A nanobody against an Hpt domain from Telluribacter

The target is an Hpt domain-containing protein from Telluribacter, and the sequence used may be just one domain of it. The nanobody (VHH) was modelled against a mostly helical site, where hydrophobic side chains lie among charged ones.

Target sequence: MVPIQFPDALDNTILQELYADDVNYATLMFELFLSEIVPQVYELKQVAEQQNWPLFRQISHKIKPTFGMVGITQMEHWFDKLEAAQDLQSATEIIDVVHTKLAQVLPVIHSAHTHLKSLQDEN

Starting nanobody: QVQLVESGGGLVQAEGSLRLSCLVSGDTSGLLGIGWYRQAPGKQREFVARIVLWSYLDYADSVRGRFTISKDNSKKTLYLQMGSLQPEDTAVYYCRLGEDRSYWGQGTQVTVSS

The two are predicted to dock like this:
């Protein structure tokens, strides 16, 4: 069994604990993160602008644990702050930080997903 | 603090069917996935089926088309409907959190006789 190699920018300790050598599971989870979670992160700004705080907290709470799926668990700290936000200004400031950090790591996540798909095709 | 309790195992003849249940209790707000694993005597535990991100289904190739995973949120129960059972499906079946590889319940024994 050969362990999956993930980019250094991602938390490989968590990823090895979660996936080990299960390429199919890792590929599915990275794909779902990109297709389902990333859009919800970008949705949060519009939800805050609509001042729909119940929905804002619901989305923030729901997606907070998913960052471990792709090894960016430090994002959970920022989502703790989002769940606690009580007004548009504070929510927008935190959202802008989250968007910046996500944009910085997305190319690495895409690269990891591409690598996983190539491993999956070899079997 | 999620607790998972498996039930529904038993003895069944080949080509038969059986439905396993997993009662889920505790705080599920952080769950990314839940599923079924199994371990036959002398073999490593293997993945059977899981639900991830609240609704996405994933099956091992060996059971695809024969087993169906589902959930009933009102009963807080995860199900595994097993059909077309073969002696090779004989194992202890465990309900498990997808993100916590260290926690296993007591399991439920499924025995498929030829």
């Amino acid at each position: 069994m050969v362990p999956i190699q993930f980019p250094d920018a991602l938390d490989n300790t968590i990823l090895q604990e979660l996936y080990a050598d299960d390429v199919n599971y890792a590929t599915l989870m990275f794909e779902l993160f990109l297709s389902e979670i990333v859009p919800q992160v970008y949705e949060l700004k519009q939800v805050a602008e609509q001042q729909n705080w119940p929905l804002f907290r619901q989305i923030s709470h729901k997606i907070k644990p998913t960052f471990g799926m792709v090894g960016i668990t430090q994002m959970e700290h920022w989502f703790d702050k989002l769940e606690a936000a009580q007004d548009l200004q504070s929510a927008t400031e935190i959202i802008d930080v989250v968007h910046t950090k996500l944009a910085q790591v997305l190319p690495v996540i895409h690269s990891a997903h591409t690598h996983l798909k190539s491993l999956q095709d070899e079997n | 603090q999620v607790q998972l309790v498996e039930s529904g195992g038993g003895l069944v003849q080949a080509e038969g069917s059986l439905r396993l249940s997993c009662l889920v209790s505790g705080d599920t707000s952080g769950l990314l996935g839940i599923g079924w694993y199994r371990q036959a005597p002398g073999k490593q535990r293997e993945f059977v089926a899981r639900i991830v991100l609240w609704s996405y289904l994933d099956y091992a190739d060996s059971v695809r088309g024969r087993f169906t995973i589902s959930k009933d949120n009102s009963k807080k129960t995860l199900y595994l409907q097993m059909g077309s059972l073969q002696p090779e499906d004989t194992a202890v079946y465990y309900c498990r959190l997808g993100e916590d590889r260290s926690y296993w319940g007591q399991g439920t024994q499924v025995t498929v006789s030829s």

Residues are numbered sequentially along each chain, without an antibody numbering scheme. Every structure and binding outcome here was computed, and none was measured.

In the starting model, the nanobody's L32, in CDR1, lay on target P65, T66 and M69. From CDR2, R50 formed a salt bridge with target D22, while V52, L53, W54, Y56 and D58 covered a surface including target Y25, L28, M29, L32, E36, I37 and K62. In CDR3, R101 rested on target L18. All mutations were in the nanobody, and each mutant was made from and compared with the template, the best design up to that point.

1. E99M replaced a CDR3 glutamate that only grazed target L18. Predicted affinity rose, and the mutant became the template. The methionine lightly touched target I14 and L18, while the nanobody's R96 gained a hydrogen bond to the L18 backbone and R101 left that leucine. An uncharged, greasy side chain probably suited these hydrophobic neighbours better than a carboxylate.

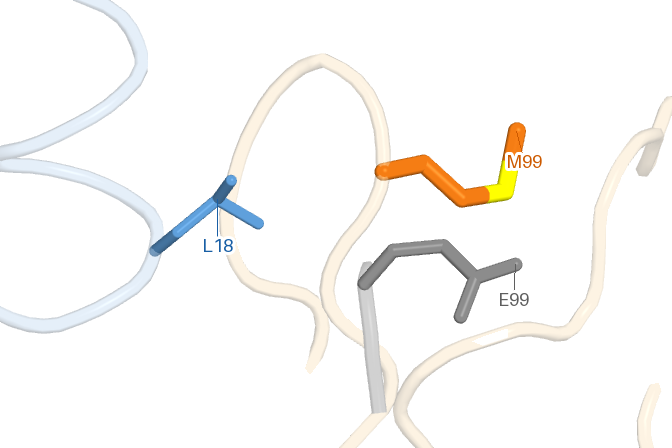
E99M near target L18, with the old side chain in gray, the new one in orange and the target in blue. Throughout, dashed lines are the polar contacts of just the one model drawn; only those that persist from model to model count as bonds in the text.

2. D100N/S102A altered CDR3, where D100 brushed target I14 and E17, and S102 hydrogen-bonded to E17. The pair scored above the template and was carried forward. N100 just reached I14, and A102 kept a backbone hydrogen bond to E17 while packing against it. In CDR1, S29 settled on target P65. Removing a negative charge near E17 may have helped, but the two mutations' contributions could not be separated.

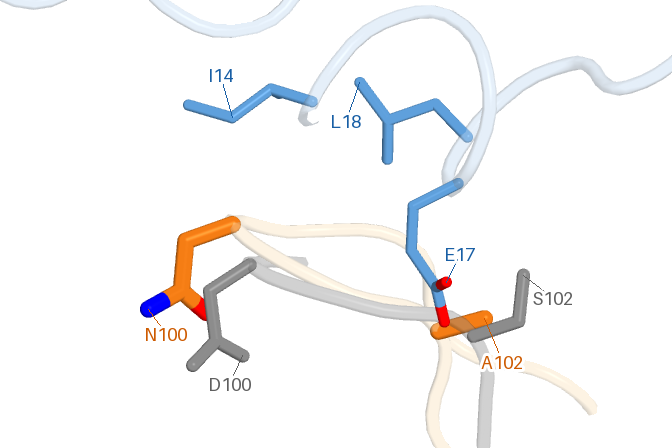
D100N/S102A with target I14, E17 and L18.

3. Y56I/N100S changed a CDR2 tyrosine that packed on target L32 and E36 and hydrogen-bonded to the latter, along with the asparagine near target I14. Predicted affinity fell sharply. I56 retained only the L32 contact, S100 lay against target L18, and the nanobody's V52 came off target Y25 and L28. This mutant alone could not show which mutation was responsible.

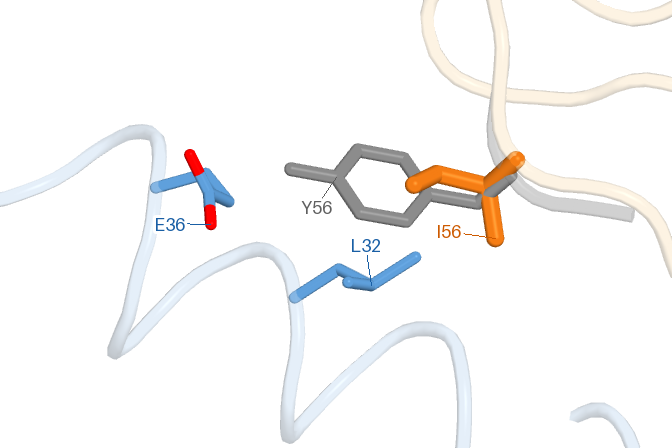
Y56I with target L32 and E36.

4. L53K put a lysine in place of the CDR2 leucine nestled among target M29, L32, I37 and T66. By the model, this mutant was far less likely to bind, and it could not be placed on the target with confidence. The likely cause was the cost of burying a charge in a largely hydrophobic patch.

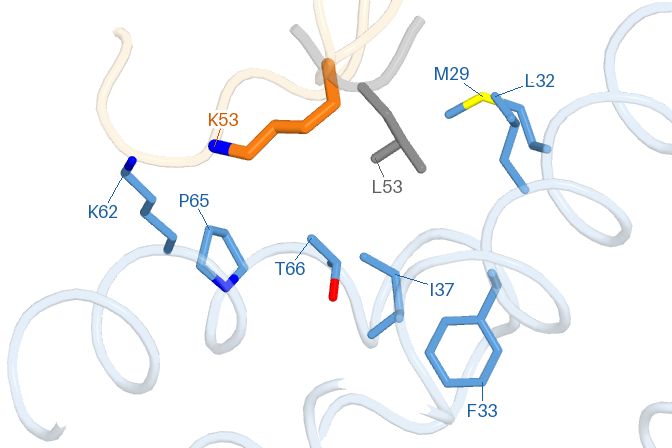
L53K with the surrounding target residues, including M29, L32, I37 and T66.

5. R101N shortened the CDR3 arginine that now lay against target E17. Predicted affinity decreased steeply. The asparagine hardly reached E17, and the nanobody's V52 lost its hold on target L28 and L32. Arginine's length and positive charge probably both suited the glutamate, although the template showed no salt bridge there.

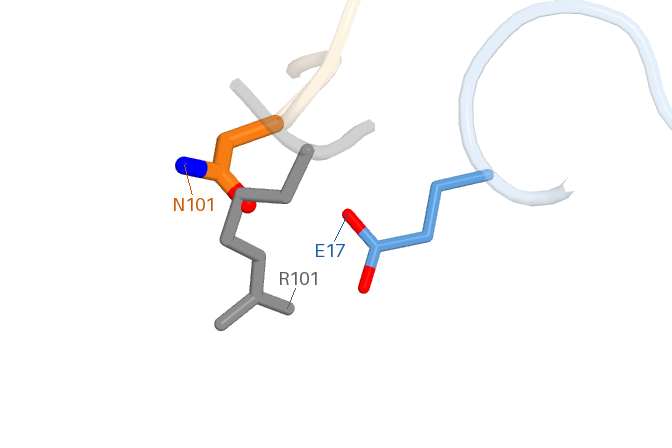
R101N beside target E17.

6. R50M exchanged the arginine that paired with target D22 and packed on target Y25. It scored far below the template. Methionine preserved the packing on Y25 but could not form the salt bridge, which suggested that the charge pair was the valuable part.

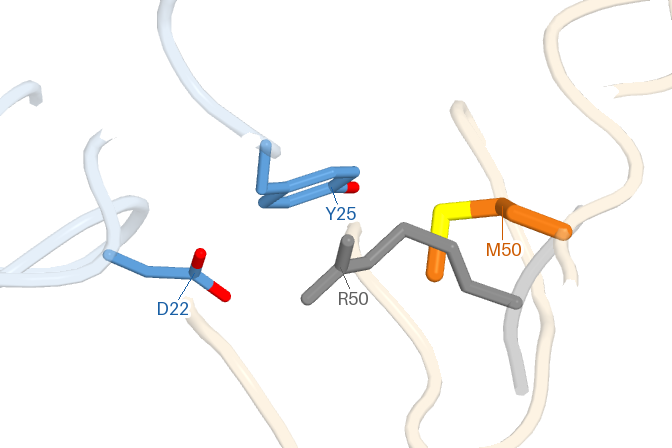
R50M with target D22 and Y25.

7. A102Y enlarged the alanine that sat against target E17 and hydrogen-bonded to it through the backbone. A large fall in predicted affinity followed. The tyrosine gave up E17, packing instead on target L18 and hydrogen-bonding to its backbone. The ring may have been too bulky to let CDR3 keep its original seat.

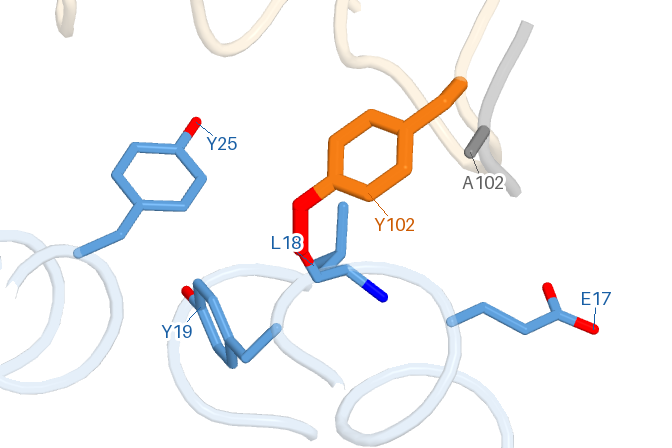
A102Y with target E17, L18, Y19 and Y25.

8. G33S added a side chain in CDR1, where the glycine made only glancing contact with target Y25 and M69. The model made this mutant less likely to bind. Serine packed on Y25 and hydrogen-bonded to it, while the nanobody's S29 and L32 left target P65 and V52 left Y25. Even a small side chain may have crowded this spot or constrained the backbone.

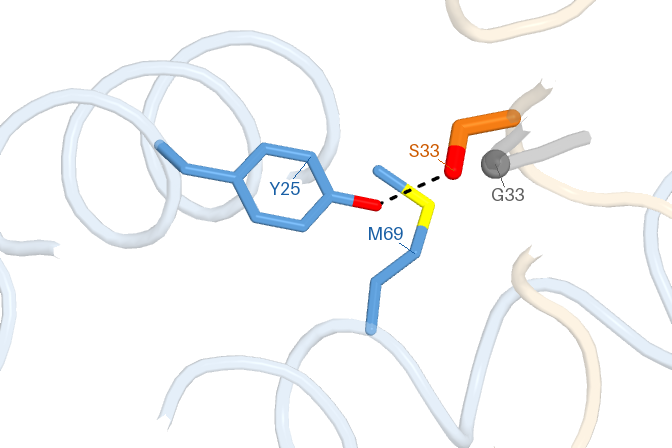
G33S with target Y25 and M69.

9. G98D replaced a CDR3 glycine that skimmed target L18 and M69. Predicted affinity increased, and this mutant took over as the template. The aspartate packed against target L18 and Y25 and hydrogen-bonded to the tyrosine, plausibly filling unused space with a well-placed acceptor. The same P65 and Y25 contacts were lost elsewhere as with G33S, so those losses did not by themselves explain either outcome.

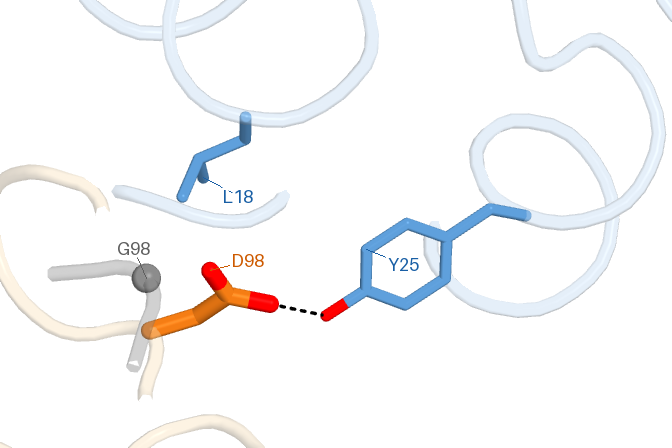
G98D with target L18 and Y25.

10. R96A/A102V changed the arginine hydrogen-bonded to the backbone of target L18 and the alanine bonded to target E17. The double mutant scored below the template. A96 made no lasting contact, whereas V102 kept the backbone bond and packed on both E17 and L18. Losing the arginine's hydrogen bond was a plausible cause, but so was added bulk at 102.

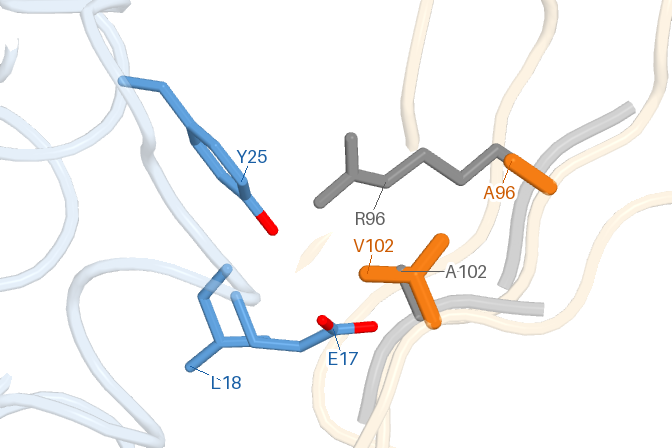
R96A/A102V with target E17, L18 and Y25.

11. Y56I, this time alone, removed the tyrosine contacting target L32 and E36. Predicted affinity held about level, and the template stayed. Isoleucine touched only L32, so the hydrogen bond to E36 appeared dispensable. This cast suspicion on N100S in mutant 3, though the template had since gained D98 and N100S was never tested alone.

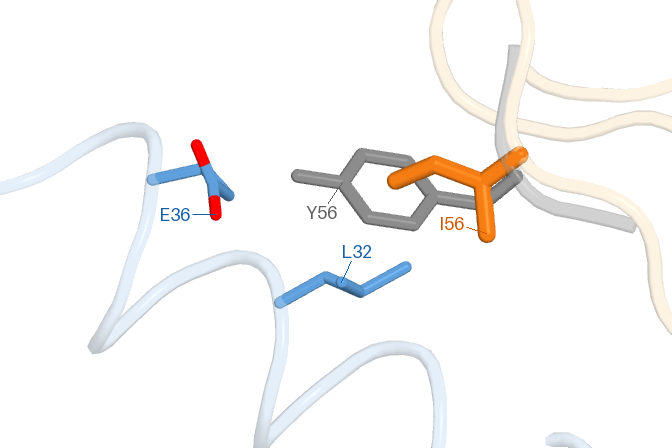
Y56I on its own, with target L32 and E36.

12. R50M was repeated on the D98 template, where the arginine still engaged target D22 and Y25. Predicted affinity again dropped sharply. Methionine kept only the Y25 packing. The nanobody's R101 formed a salt bridge with target E17, but this apparently could not make up for the one lost at D22.

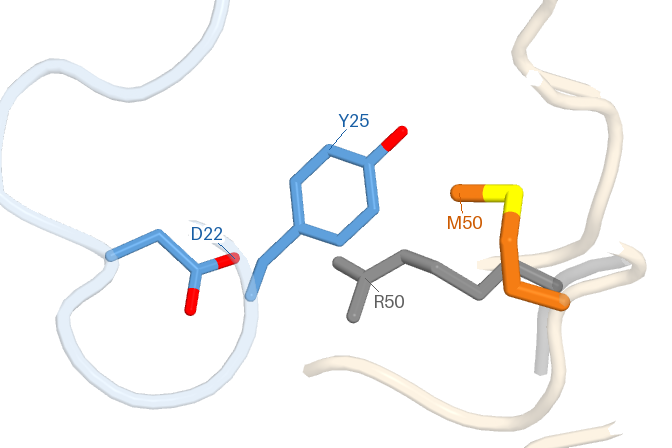
R50M on the D98 template, with target D22 and Y25.

13. S29D introduced an acid in CDR1, where the serine now scarcely touched target P65. The mutant scored about the same as the template and was not kept. Aspartate hydrogen-bonded to target H61, and the nanobody's L32 regained P65. A bond at the rim may have earned little more than the hydration it displaced.

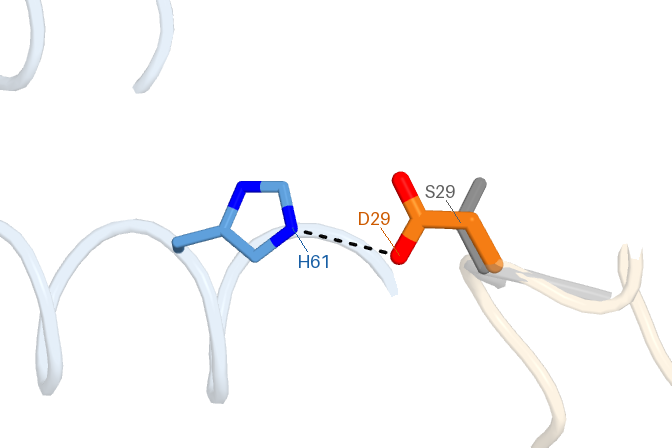
S29D near target H61.

14. W54E swapped out the CDR2 tryptophan, which in this template leaned on target K62. By the model, binding was about as likely as before, and the template was retained. The glutamate found no stable partner, not even the lysine. Despite its size, the tryptophan seemed to have been contributing little.

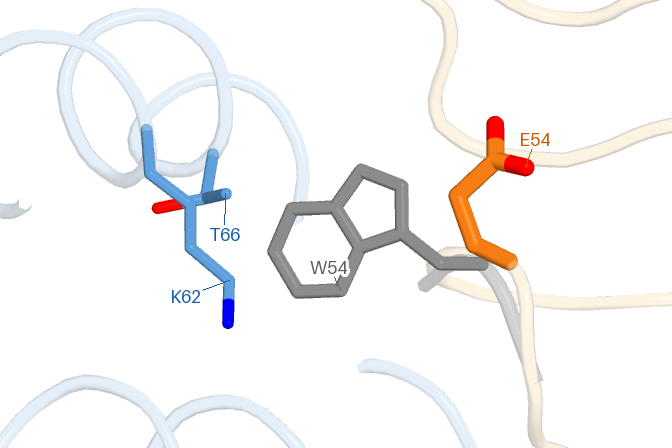
W54E with target K62 and T66.

15. R50G stripped away the side chain that met target D22 and Y25. Predicted affinity decreased greatly. Glycine made no persistent contact with the target. Because methionine had also fared badly while keeping the Y25 packing, the missing salt bridge was the simplest common explanation.

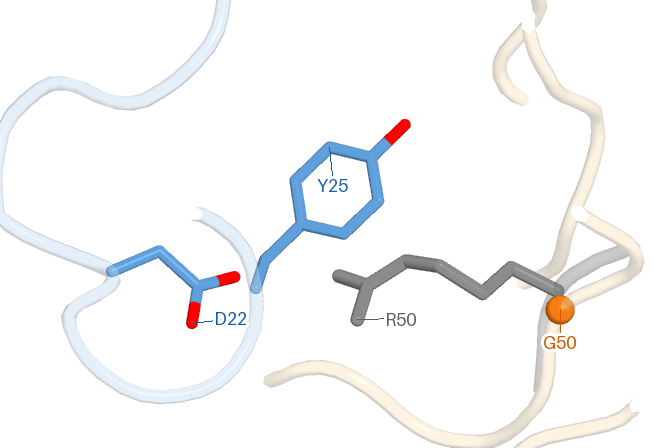
R50G with target D22 and Y25.

16. L31M changed a CDR1 leucine that had no regular contact with the target. Predicted affinity was essentially unchanged, and the mutation was set aside. Methionine also stayed clear of the target, as expected for a conservative swap outside the interface.

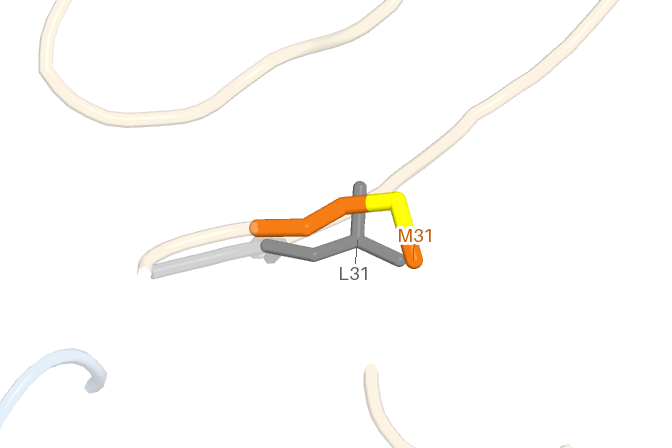
L31M, with no target residue close enough to be drawn.

17. Y56H offered a smaller ring in place of the tyrosine on target L32 and E36. It scored level with the template, which remained in place. Histidine reproduced both the packing and the hydrogen bond to E36. Since isoleucine had done as well without that bond, the position appeared tolerant.

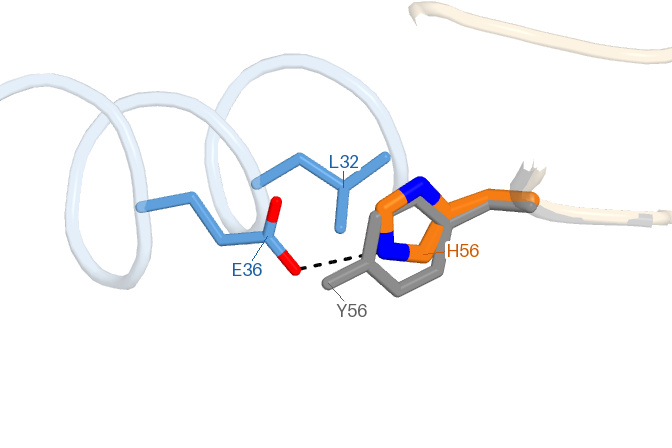
Y56H with target L32 and E36.

18. V52L lengthened the CDR2 valine resting on target M29. The model found it neither clearly more nor less likely to bind, so valine stayed. Leucine spread across target Y25, L28, M29 and L32. The contacts did not explain why this broader packing brought no gain.

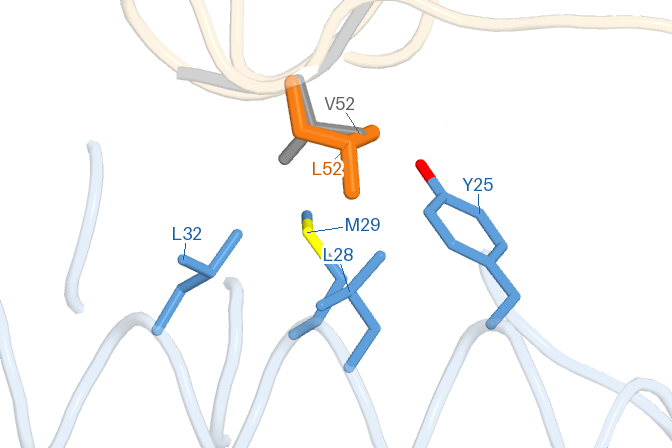
V52L with target Y25, L28, M29 and L32.

19. L31M/Y56I combined changes to the leucine outside the interface and the tyrosine on target L32 and E36. Predicted affinity hardly moved, and the template stood. M31 remained away from the target and I56 packed on L32 alone, consistent with each mutation's neutral result on this template.

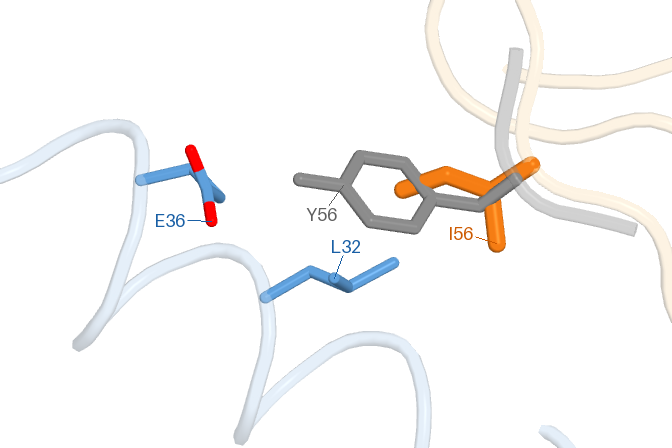
Y56I in the L31M/Y56I mutant, with target L32 and E36.

The best design overall was mutant 9, carrying G98D/E99M/D100N/S102A, all in CDR3. Its predicted affinity was far above that of the starting nanobody, and its interface was modelled with confidence.

Final nanobody: QVQLVESGGGLVQAEGSLRLSCLVSGDTSGLLGIGWYRQAPGKQREFVARIVLWSYLDYADSVRGRFTISKDNSKKTLYLQMGSLQPEDTAVYYCRLDMNRAYWGQGTQVTVSS

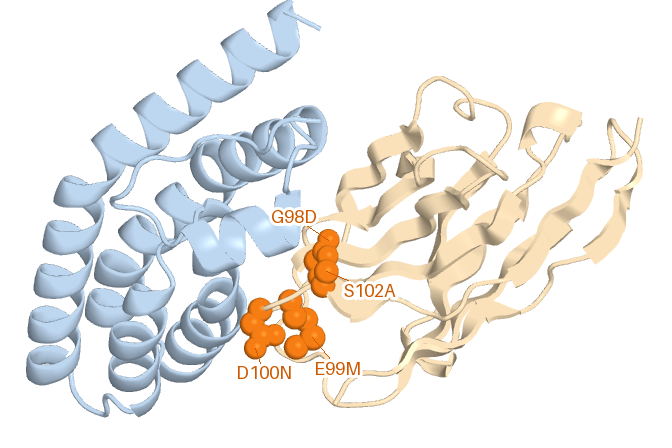
The whole final complex, with the target in pale blue, the nanobody in pale orange and the side chains that differ from the start as orange spheres.

For this target, the predictions favored two anchors in CDR2: arginine at 50 to pair with target D22, and a hydrophobic residue at 53, here leucine, against target L32 and M69. In CDR3 they favored aspartate at 98 to hydrogen-bond with target Y25, methionine over glutamate at 99 near target I14 and L18, and a long, basic side chain at 101 beside target E17. R96, N100 and a small residue at 102 also belonged to the preferred arrangement, although the evidence for 96 and 100 came only from paired mutations.

The changes to avoid, by the model, were removing the arginine at 50 or 101, placing lysine at 53, putting a large ring at 102 and replacing the glycine at 33 with serine. Nanobody positions 29, 31, 52, 54 and 56 accepted the substitutions tried on the best template without improving on it, so extra packing or an extra hydrogen bond was no guarantee of higher predicted affinity.